# Editing a minibinder, side chain by side chain

The target is the calcium/calmodulin-dependent protein kinase II association-domain domain-containing protein from *Edwardsiella ictaluri*.

Target sequence: MKKIYLITVVSAWMVNPVSAATEQCVSVDPQQIAALFDQWNAALKTGDAQKVVDTYLPDAVLLPTVSAQTRYTQKERLDDFSYFLARKPVGVIDSRTIKIDCNTATDTGTYTFTFTFADRSSAAARYTFTYAWNGQTWKIATHHSSLMPSS

Starting binder sequence: SKIDLENEEDRKLYEEILSLIGQIQEVIDEISEDEPELKENYKDYVILALLALEKGEREAAEELGEIIKKILESGNIEKYQEDIRNFANKYFFV

This is the structural model for those sequences.
């Protein structure tokens, strides 16, 4: 009975999960974070709003460019992108700063959307994408977009 | 504000937008096949009007209806392209 309390091995087992799984940062570089925008932008080009929404975490927060209503749900984001994609948007990064932390990253800057809707209009905006590692891939955790002043 | 087709004013608005779509379609039918970009621009406005009705937001339908009326009255889509752009940025931009 007393040696069974060499469950000290069990104690070692209890320490292992904390040190190994939760404290390791996945290796990522700025080019890999930049590619997340390219994936989101490529999803826009498909015309499939679900593919765009799939780049977001299920609980992601979207602050859209012109609506005052924050989008908290996958359905709300899906509805938004279904109408946005009708304009056939293509994004181009104009300026960018990427910061990487443990299992999180930000991509902040300015971008211009070109639309192949009626008159090939464009709109410039400021953006922040916040990304989080979900254990398998990087997903958008937050997305803020606002129109450029005086544009 | 959602369009409610049981409301008389909202039904009038909805039917007005449908009538404007029909008038744009007649314009499209008269555009020469030698002007494919102009023809596609008018078709995009039909799509936009149909999406505004599907979205069912009263304010968007009203604003679009006023722009389309001006296009039809003037016969000049190019003059109102900025108005359509501002409308699309207001209601169809994420």
């Amino acid at each position: 009975m007393k040696k069974i309390y060499l469950i000290t091995v069990v104690s070692a087992w209890m320490v292992n999960p904390v040190s190994a799984a939760t404290e390791q940062c996945v290796s990522v570089d700025p080019q890999q974070i930049a590619a997340l925008f390219d994936q989101w932008n490529a999803a826009l080009k498909t015309g499939d709003a679900q593919k765009v929404v799939d780049t977001y975490l299920p609980d992601a927060v979207l602050l859209p460019t012109v609506s005052a209503q924050t989008r908290y749900t996958q359905k709300e984001r899906l509805d938004d992108f279904s109408y946005f994609l009708a304009r056939k948007p293509v994004g181009v990064i104009d300026s960018r700063t990427i910061k990487i932390d443990c299992n999180t990253a930000t991509d902040t800057g300015t971008y211009t959307f070109t639309f192949t809707f009626a008159d090939r209009s464009s709109a410039a905006a400021r953006y922040t994408f916040t990304y989080a590692w979900n254990g398998q891939t990087w997903k958008i955790a937050t997305h803020h977009s606002s129109l450029m002043p005086s544009s | 504000s959602k369009i409610d087709l049981e409301n008389e004013e909202d039904r009038k608005l909805y039917e007005e937008i449908l009538s404007l779509i029909g008038q744009i379609q007649e314009v499209i039918d008269e555009i020469s096949e030698d002007e494919p970009e102009l023809k596609e621009n008018y078709k995009d406005y039909v799509i936009l009007a149909l999406l505004a009705l599907e979205k069912g937001e009263r304010e968007a339908a009203e604003e679009l209806g006023e722009i389309i009326k001006k296009i039809l009255e003037s016969g000049n889509i190019e003059k109102y392209q900025e108005d359509i752009r501002n409308f699309a940025n207001k209601y169809f931009f994420v």

Every structure and binding outcome here comes from computation rather than experiment.

## Candidate 1

Q: Do the binder edits leucine 48 to aspartate, phenylalanine 93 to isoleucine and valine 94 to proline push affinity up or down?

A: Far down, the prediction says, so the starting design remains our reference, the best so far.

In the reference, binder Leu48 rests on target Phe117, while binder Phe93 and Val94 nestle among target Phe81, Phe84, Phe113 and Phe115. The candidate cannot be placed reliably. Plausibly, aspartate suits an oily surface poorly, isoleucine fills less space and proline constrains the tail.

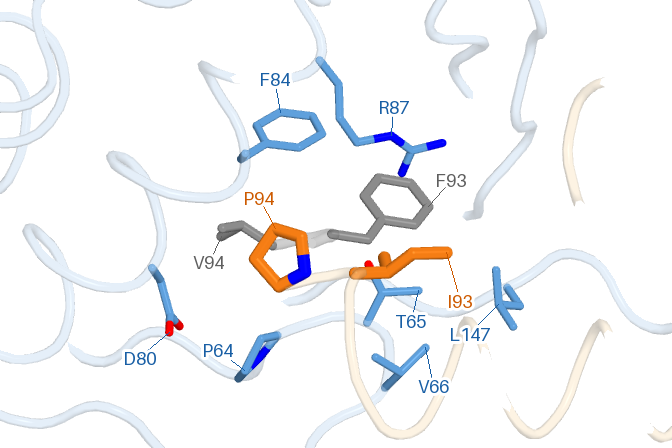
Phenylalanine 93 to isoleucine and valine 94 to proline near target Thr65 and Phe84, with old side chains gray, new ones orange and target residues blue. Here and below, any dashes link polar atoms that lie close in one sampled model; the description keeps to bonds found in a majority of the models.

## Candidate 2

Q: Would asparagine 41 to serine plus phenylalanine 92 to leucine make a stronger or weaker binder?

A: Weaker, by prediction.

Binder position 41 only grazes target Ala118 either way. Binder Phe92 lies against target Tyr83 and Arg87, whereas Leu92 offers just a hydrogen bond from its backbone to Arg87. The lost ring packing may outweigh a backbone bond gained between binder Val94 and target Thr65.

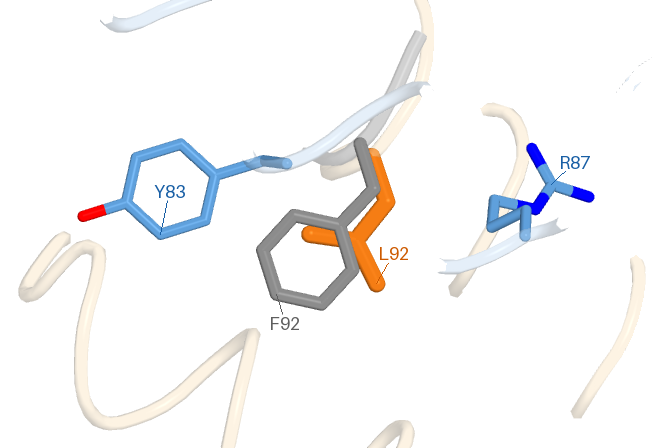
Phenylalanine 92 to leucine beside target Tyr83 and Arg87.

## Candidate 3

Q: If I change binder lysine 55 to histidine and arginine 85 to leucine, does binding go down?

A: Yes, predicted binding drops.

Binder His55 still meets target Tyr83 and adds a backbone hydrogen bond to it. Binder Leu85 stays against target Ser121 but loses arginine's salt bridge to target Asp119. Both edits remove positive charge, which may matter near the target's acidic residues.

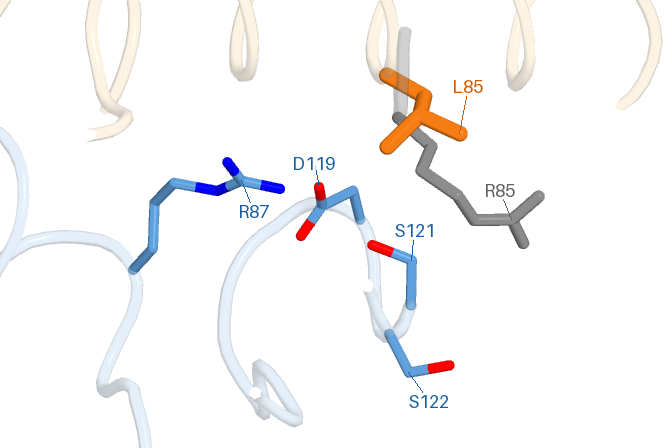
Arginine 85 to leucine near target Asp119 and Ser121.

## Candidate 4

Q: Would a binder built with aspartate 44 to threonine, tyrosine 45 to aspartate and alanine 88 to glycine beat the reference?

A: Probably not; it is predicted to fall far short.

In the reference, binder Asp44 and Tyr45 hold the target loop around Ala118, and binder Ala88 meets target Arg87. No dependable arrangement emerges after the edits. Asp45 might repel target Asp119, and glycine might loosen the binder's fourth helix.

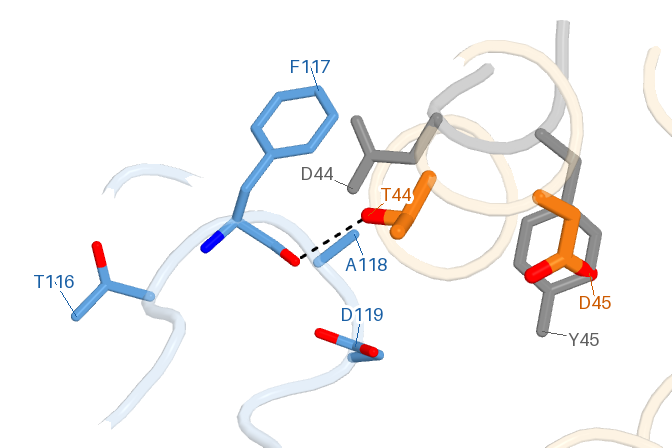
Aspartate 44 to threonine and tyrosine 45 to aspartate by target Phe117, Ala118 and Asp119.

## Candidate 5

Q: Which way do leucine 48 to glutamine and phenylalanine 92 to leucine move the binder's affinity?

A: Sharply down, as modelled.

Binder Gln48 trades contact with target Phe117 for a hydrogen bond to target Asp119, and binder Leu92 leaves target Tyr83. Binder Asp44 and Tyr45 also lose contacts with the Phe117 loop. The fall exceeds that of candidate 2, which shares Leu92, hinting that position 48 prefers a hydrophobic side chain.

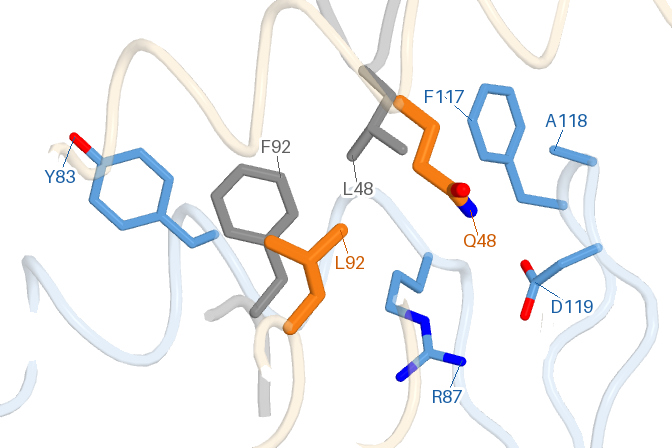
Phenylalanine 92 to leucine and leucine 48 to glutamine with target Tyr83, Arg87, Phe117 and Asp119.

## Candidate 6

Q: Is the binder stronger or weaker with lysine 55 to phenylalanine and arginine 85 to leucine?

A: It is expected to be weaker.

Binder Phe55 leans on target Tyr83 as lysine does, and binder Leu85 again gives up the salt bridge to target Asp119. Two different rings at position 55 now fare alike alongside Leu85, consistent with a cost for removing positive charge, though neither position is tested alone.

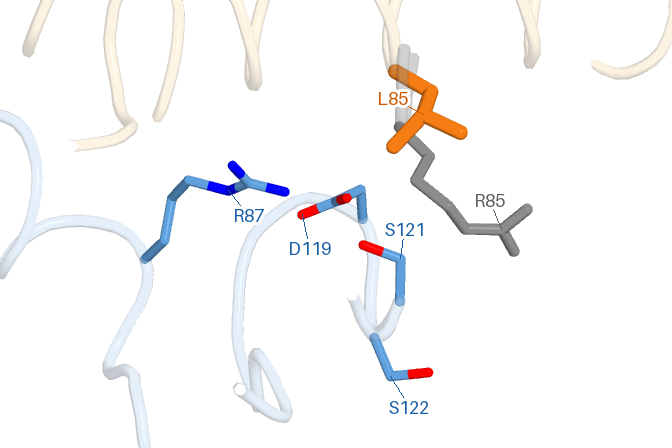
Arginine 85 to leucine among target Arg87, Asp119, Ser121 and Ser122.

## Candidate 7

Q: If I edit binder asparagine 41 to alanine, leucine 51 to glycine and phenylalanine 93 to leucine, does binding fall?

A: Yes, the computed drop is large.

Binder position 41 stays peripheral, and Gly51 all but loses target Tyr83. Binder Leu93 keeps target Thr65, Val66, Phe84 and Ala123 but no longer reaches Phe113, Phe115 or Leu147. Shrinking these hydrophobic side chains probably leaves both sites underfilled.

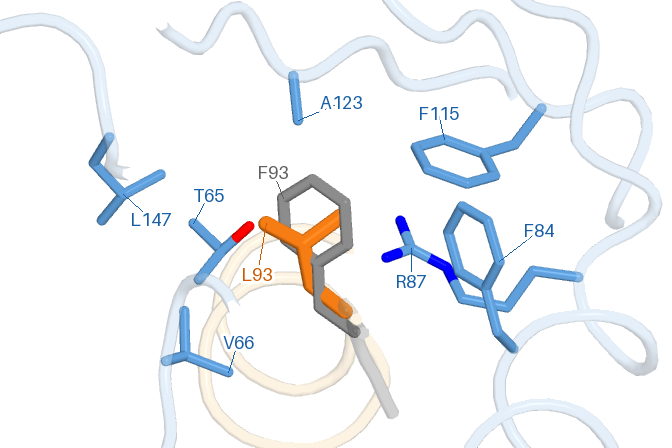
Phenylalanine 93 to leucine near target Phe84, Phe115 and Leu147.

## Candidate 8

Q: Could a binder with leucine 48 to valine, arginine 85 to glutamate and phenylalanine 93 to leucine outdo the reference?

A: Probably not; its predicted binding is weaker.

Binder Val48 retains target Phe117, but binder Glu85 puts a negative charge beside target Asp119. Binder Leu93 again covers less than the ring, this time missing target Phe84, Phe113 and Leu147. Repulsion and poorer filling could both contribute.

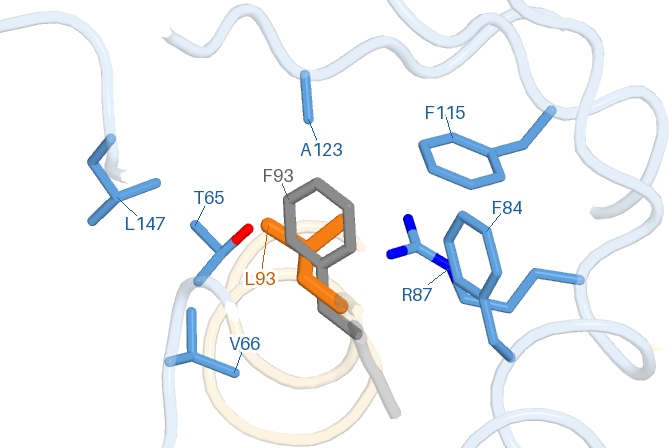
Phenylalanine 93 to leucine with target Thr65, Val66, Phe115 and Ala123.

## Candidate 9

Q: Do lysine 55 to arginine and arginine 85 to lysine raise or lower the binder's affinity?

A: They raise it, by prediction, and both enter the reference.

Binder Arg55 still lies on target Tyr83. Binder Lys85 keeps target Ser121 without the salt bridge to target Asp119, which binder Ile84 now touches. Binder Phe93 loses target Phe113. Both positive charges survive, but the contacts don't explain the gain.

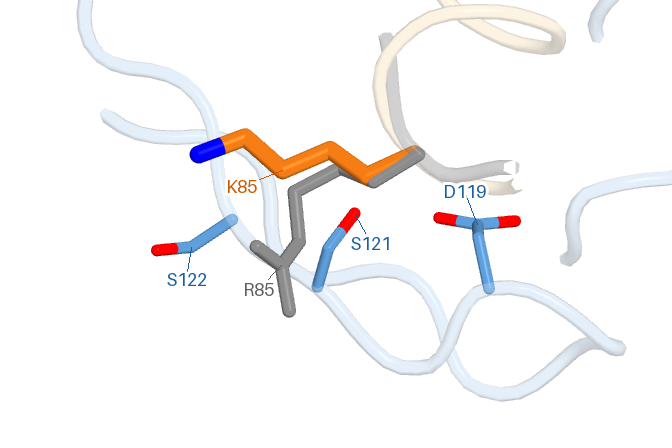
Arginine 85 to lysine beside target Asp119, Ser121 and Ser122.

## Candidate 10

Q: Would asparagine 41 to isoleucine and aspartate 44 to glutamate strengthen or weaken the binder?

A: Strengthen it, as modelled. This becomes the reference.

Binder Ile41 gives up the hydrogen bond that Asn41 makes to target Arg120 in candidate 9. Binder Glu44 keeps aspartate's hold on target Phe117 and Ala118 and adds a salt bridge to Arg120, probably through its longer reach. Elsewhere, binder Arg55 gains salt bridges to target Asp79 and Asp80.

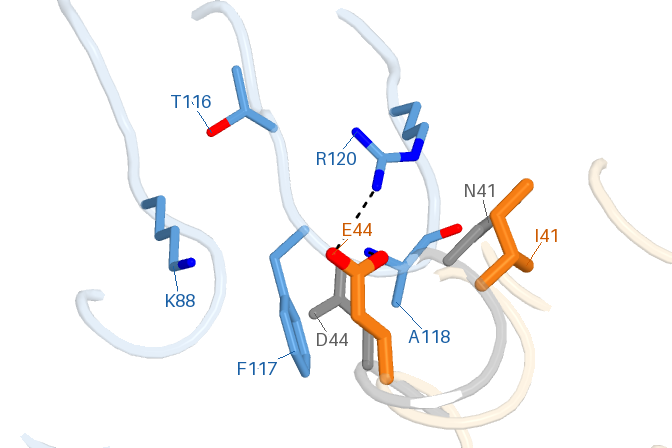
Aspartate 44 to glutamate and asparagine 41 to isoleucine near target Phe117, Ala118 and Arg120.

## Candidate 11

Q: If I change binder isoleucine 41 to tryptophan and alanine 88 to phenylalanine, does binding go down?

A: No, predicted binding goes up, and both edits carry forward.

Where Ile41 merely brushes target Arg120, binder Trp41 hydrogen-bonds to the backbone of target Ala118. Binder Phe88 spans target Arg87 and Asp119, while alanine reaches only Arg87. Binder Leu48 also gains target Ala86 and Ala118. The larger side chains may together fill spare room along this loop.

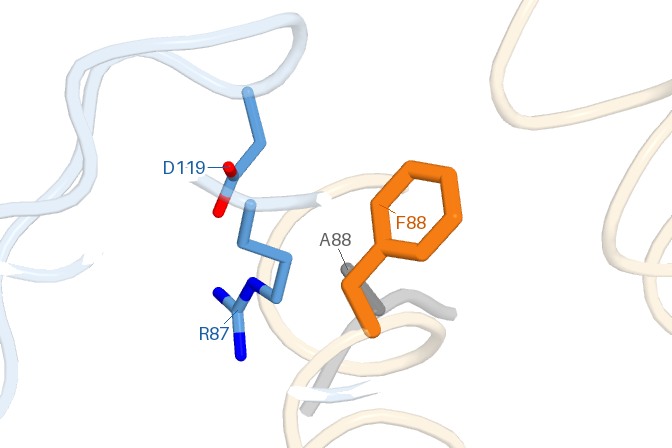
Alanine 88 to phenylalanine beside target Arg87 and Asp119.

## Candidate 12

Q: Built with phenylalanine 88 to tryptophan and valine 94 to arginine, would the binder beat the reference?

A: Probably not; it is computed to be far weaker.

Binder Trp88 loses target Asp119. Binder Arg94 hydrogen-bonds to target His143 but places a charge against target Phe81 and Phe84, which is likely costly in such oily surroundings. The salt bridge from binder Glu44 to target Arg120 also disappears.

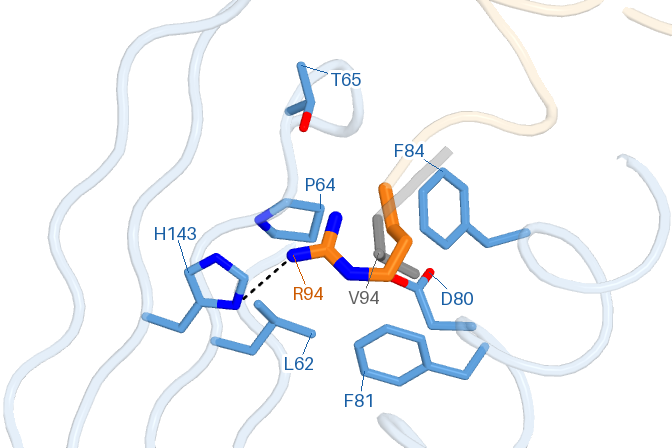
Valine 94 to arginine among target Phe81, Phe84 and His143.

## Candidate 13

Q: Does the binder's affinity rise or fall with arginine 55 to isoleucine, isoleucine 84 to asparagine and asparagine 89 to serine?

A: It is predicted to fall steeply.

In the reference, binder Arg55 pairs with target Asp79 and Asp80, binder Ile84 touches target Asp119, and binder Asn89 hydrogen-bonds to target Arg87. The edits could disrupt all of these, but the candidate's placement is too uncertain to tell.

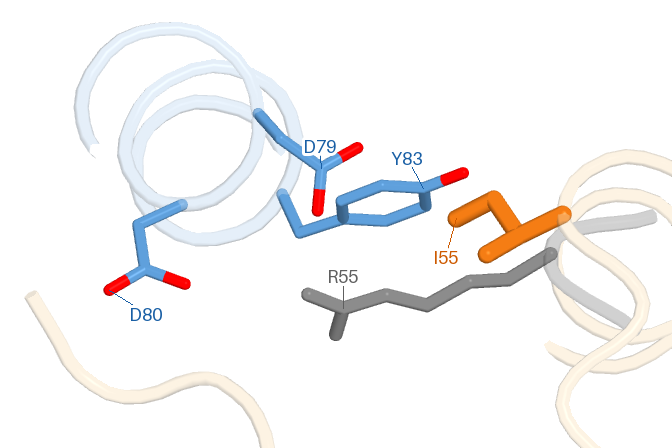
Arginine 55 to isoleucine, overlaid on the earlier design's pose, near target Asp79, Asp80 and Tyr83.

## Candidate 14

Q: Would asparagine 89 to phenylalanine with phenylalanine 92 to methionine give a stronger or weaker binder?

A: Much weaker, the prediction suggests.

Binder Phe89 swaps a hydrogen bond to target Arg87 for contact with target Val66, Ala123 and Leu147. Binder Met92 keeps target Tyr83 but meets Arg87 only through a backbone bond, and binder Val94 loses its backbone-to-backbone bond with target Thr65. The new ring may crowd the site binder Phe93 uses.

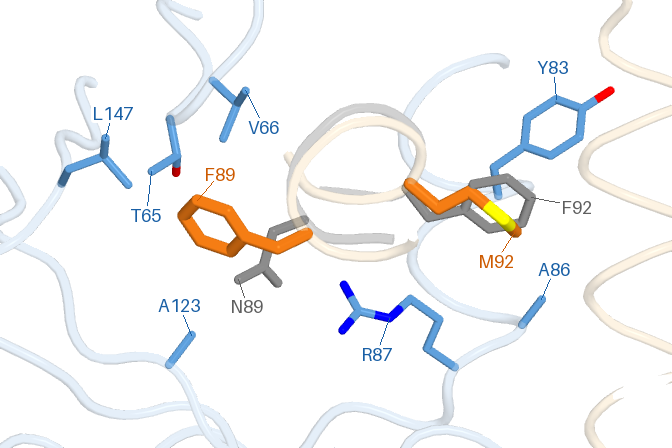
Asparagine 89 to phenylalanine and phenylalanine 92 to methionine near target Val66, Tyr83, Arg87 and Leu147.

## Candidate 15

Q: If I edit binder glutamate 40 to aspartate, leucine 51 to tyrosine and arginine 55 to tyrosine, does binding drop?

A: Yes, modelled binding drops a long way.

Binder position 40 has little contact to lose, and Tyr51 shifts from target Tyr83 to Ala86. Binder Tyr55 keeps Tyr83 but forfeits the salt bridges to target Asp79 and Asp80, again suggesting that a ring cannot replace positive charge here.

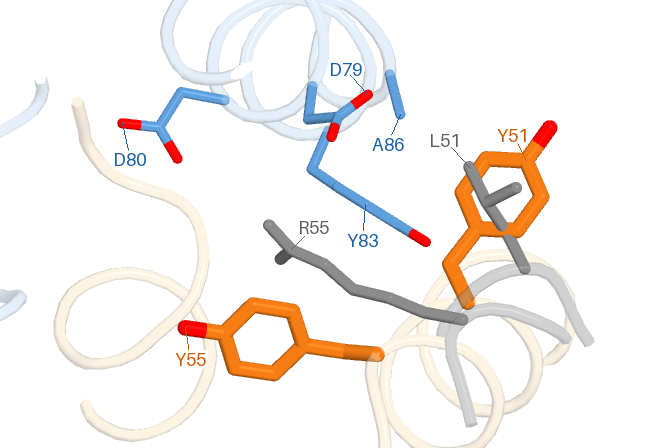
Arginine 55 to tyrosine and leucine 51 to tyrosine with target Asp79, Asp80, Tyr83 and Ala86.

## Candidate 16

Q: Would a binder carrying tyrosine 45 to glutamine, leucine 51 to methionine and valine 94 to tyrosine beat the reference?

A: Most likely, yes. Predicted binding improves, making this the new reference.

Binder Tyr94 keeps valine's contacts with target Thr65, Phe81 and Phe84, leaves Asp80, and reaches Trp40, Leu62, Phe113, His143 and Ser145. It also hydrogen-bonds to target Tyr111, so a ring with a polar tip seems to suit this pocket. Binder Gln45 bonds to the backbone of target Ala118 and Asp119, a loop tyrosine only skims, and binder Met51 adds target Ala86 to Tyr83. Any of the three may contribute.

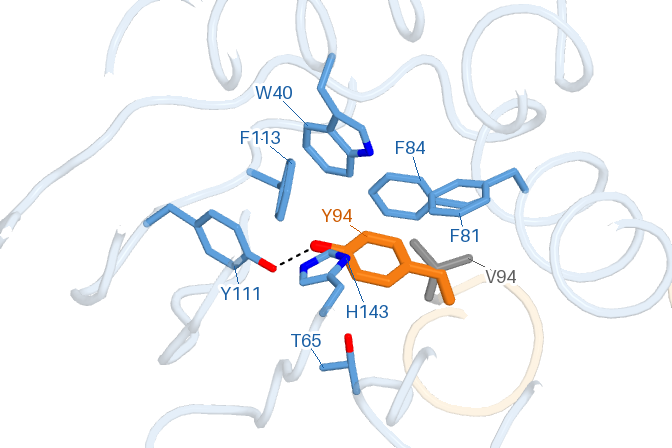
Valine 94 to tyrosine among target Trp40, Phe81, Tyr111, Phe113 and His143.

## Candidate 17

Q: Do glutamine 45 to leucine and phenylalanine 88 to leucine push the binder's affinity up or down?

A: Down, by prediction, so neither edit is kept.

Binder Leu45 cannot make glutamine's hydrogen bonds and has no lasting target contact. Binder Leu88 retains target Arg87 and Asp119 but loses Ala118. Binder Trp41 and Ile84 settle against Ala118 instead, apparently without making up the difference.

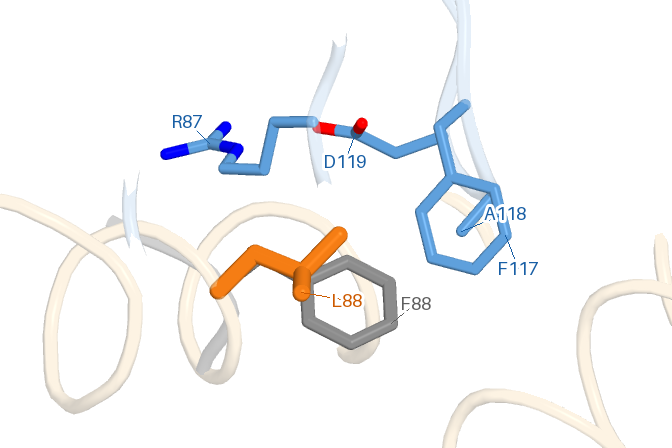
Phenylalanine 88 to leucine near target Arg87, Ala118 and Asp119.

## What this target wants

Candidate 16 is the best overall and is predicted to bind far better than the start. It accumulates Trp41, Glu44, Gln45, Met51, Arg55, Lys85, Phe88 and Tyr94.

Final binder sequence: SKIDLENEEDRKLYEEILSLIGQIQEVIDEISEDEPELKEWYKEQVILALMALERGEREAAEELGEIIKKILESGNIEKYQEDIKNFFNKYFFY

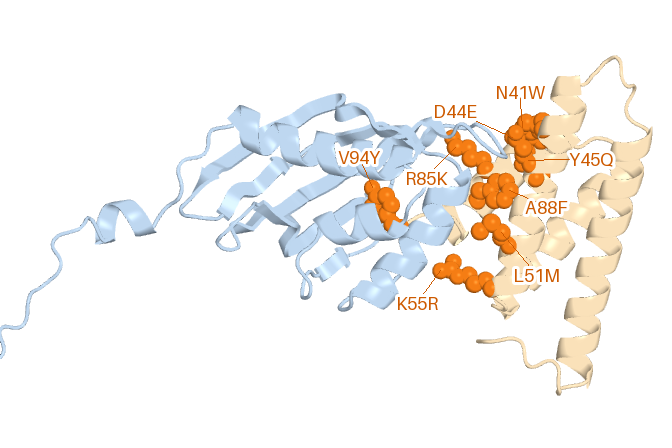
The final complex, with the target pale blue, the binder pale orange and side chains that differ from the start as orange spheres.

Because edits always come in groups, each position's preference is an inference. The predictions favor an aromatic binder tail: Phe92 against target Tyr83 and Arg87, Phe93 against target Phe84, Phe113 and Phe115, and Tyr94 in the pocket lined by target Trp40 and Tyr111.

On the binder's second helix, they favor hydrogen-bonding side chains at 41, 44 and 45 facing the target backbone around Ala118, with Glu44 also reaching target Arg120. Hydrophobic residues at binder 48 and 51 cover target Phe117 and Tyr83, and arginine at 55 faces target Asp79. On the fourth helix, they favor Lys85, Phe88 and Asn89, the last two engaging target Arg87.

The predictions argue against shrinking the binder's tail rings, putting arginine or proline at 94, making 48 polar, adding a bulky ring at 89, placing glycine in the contacting helices, or removing positive charge at 55 and 85.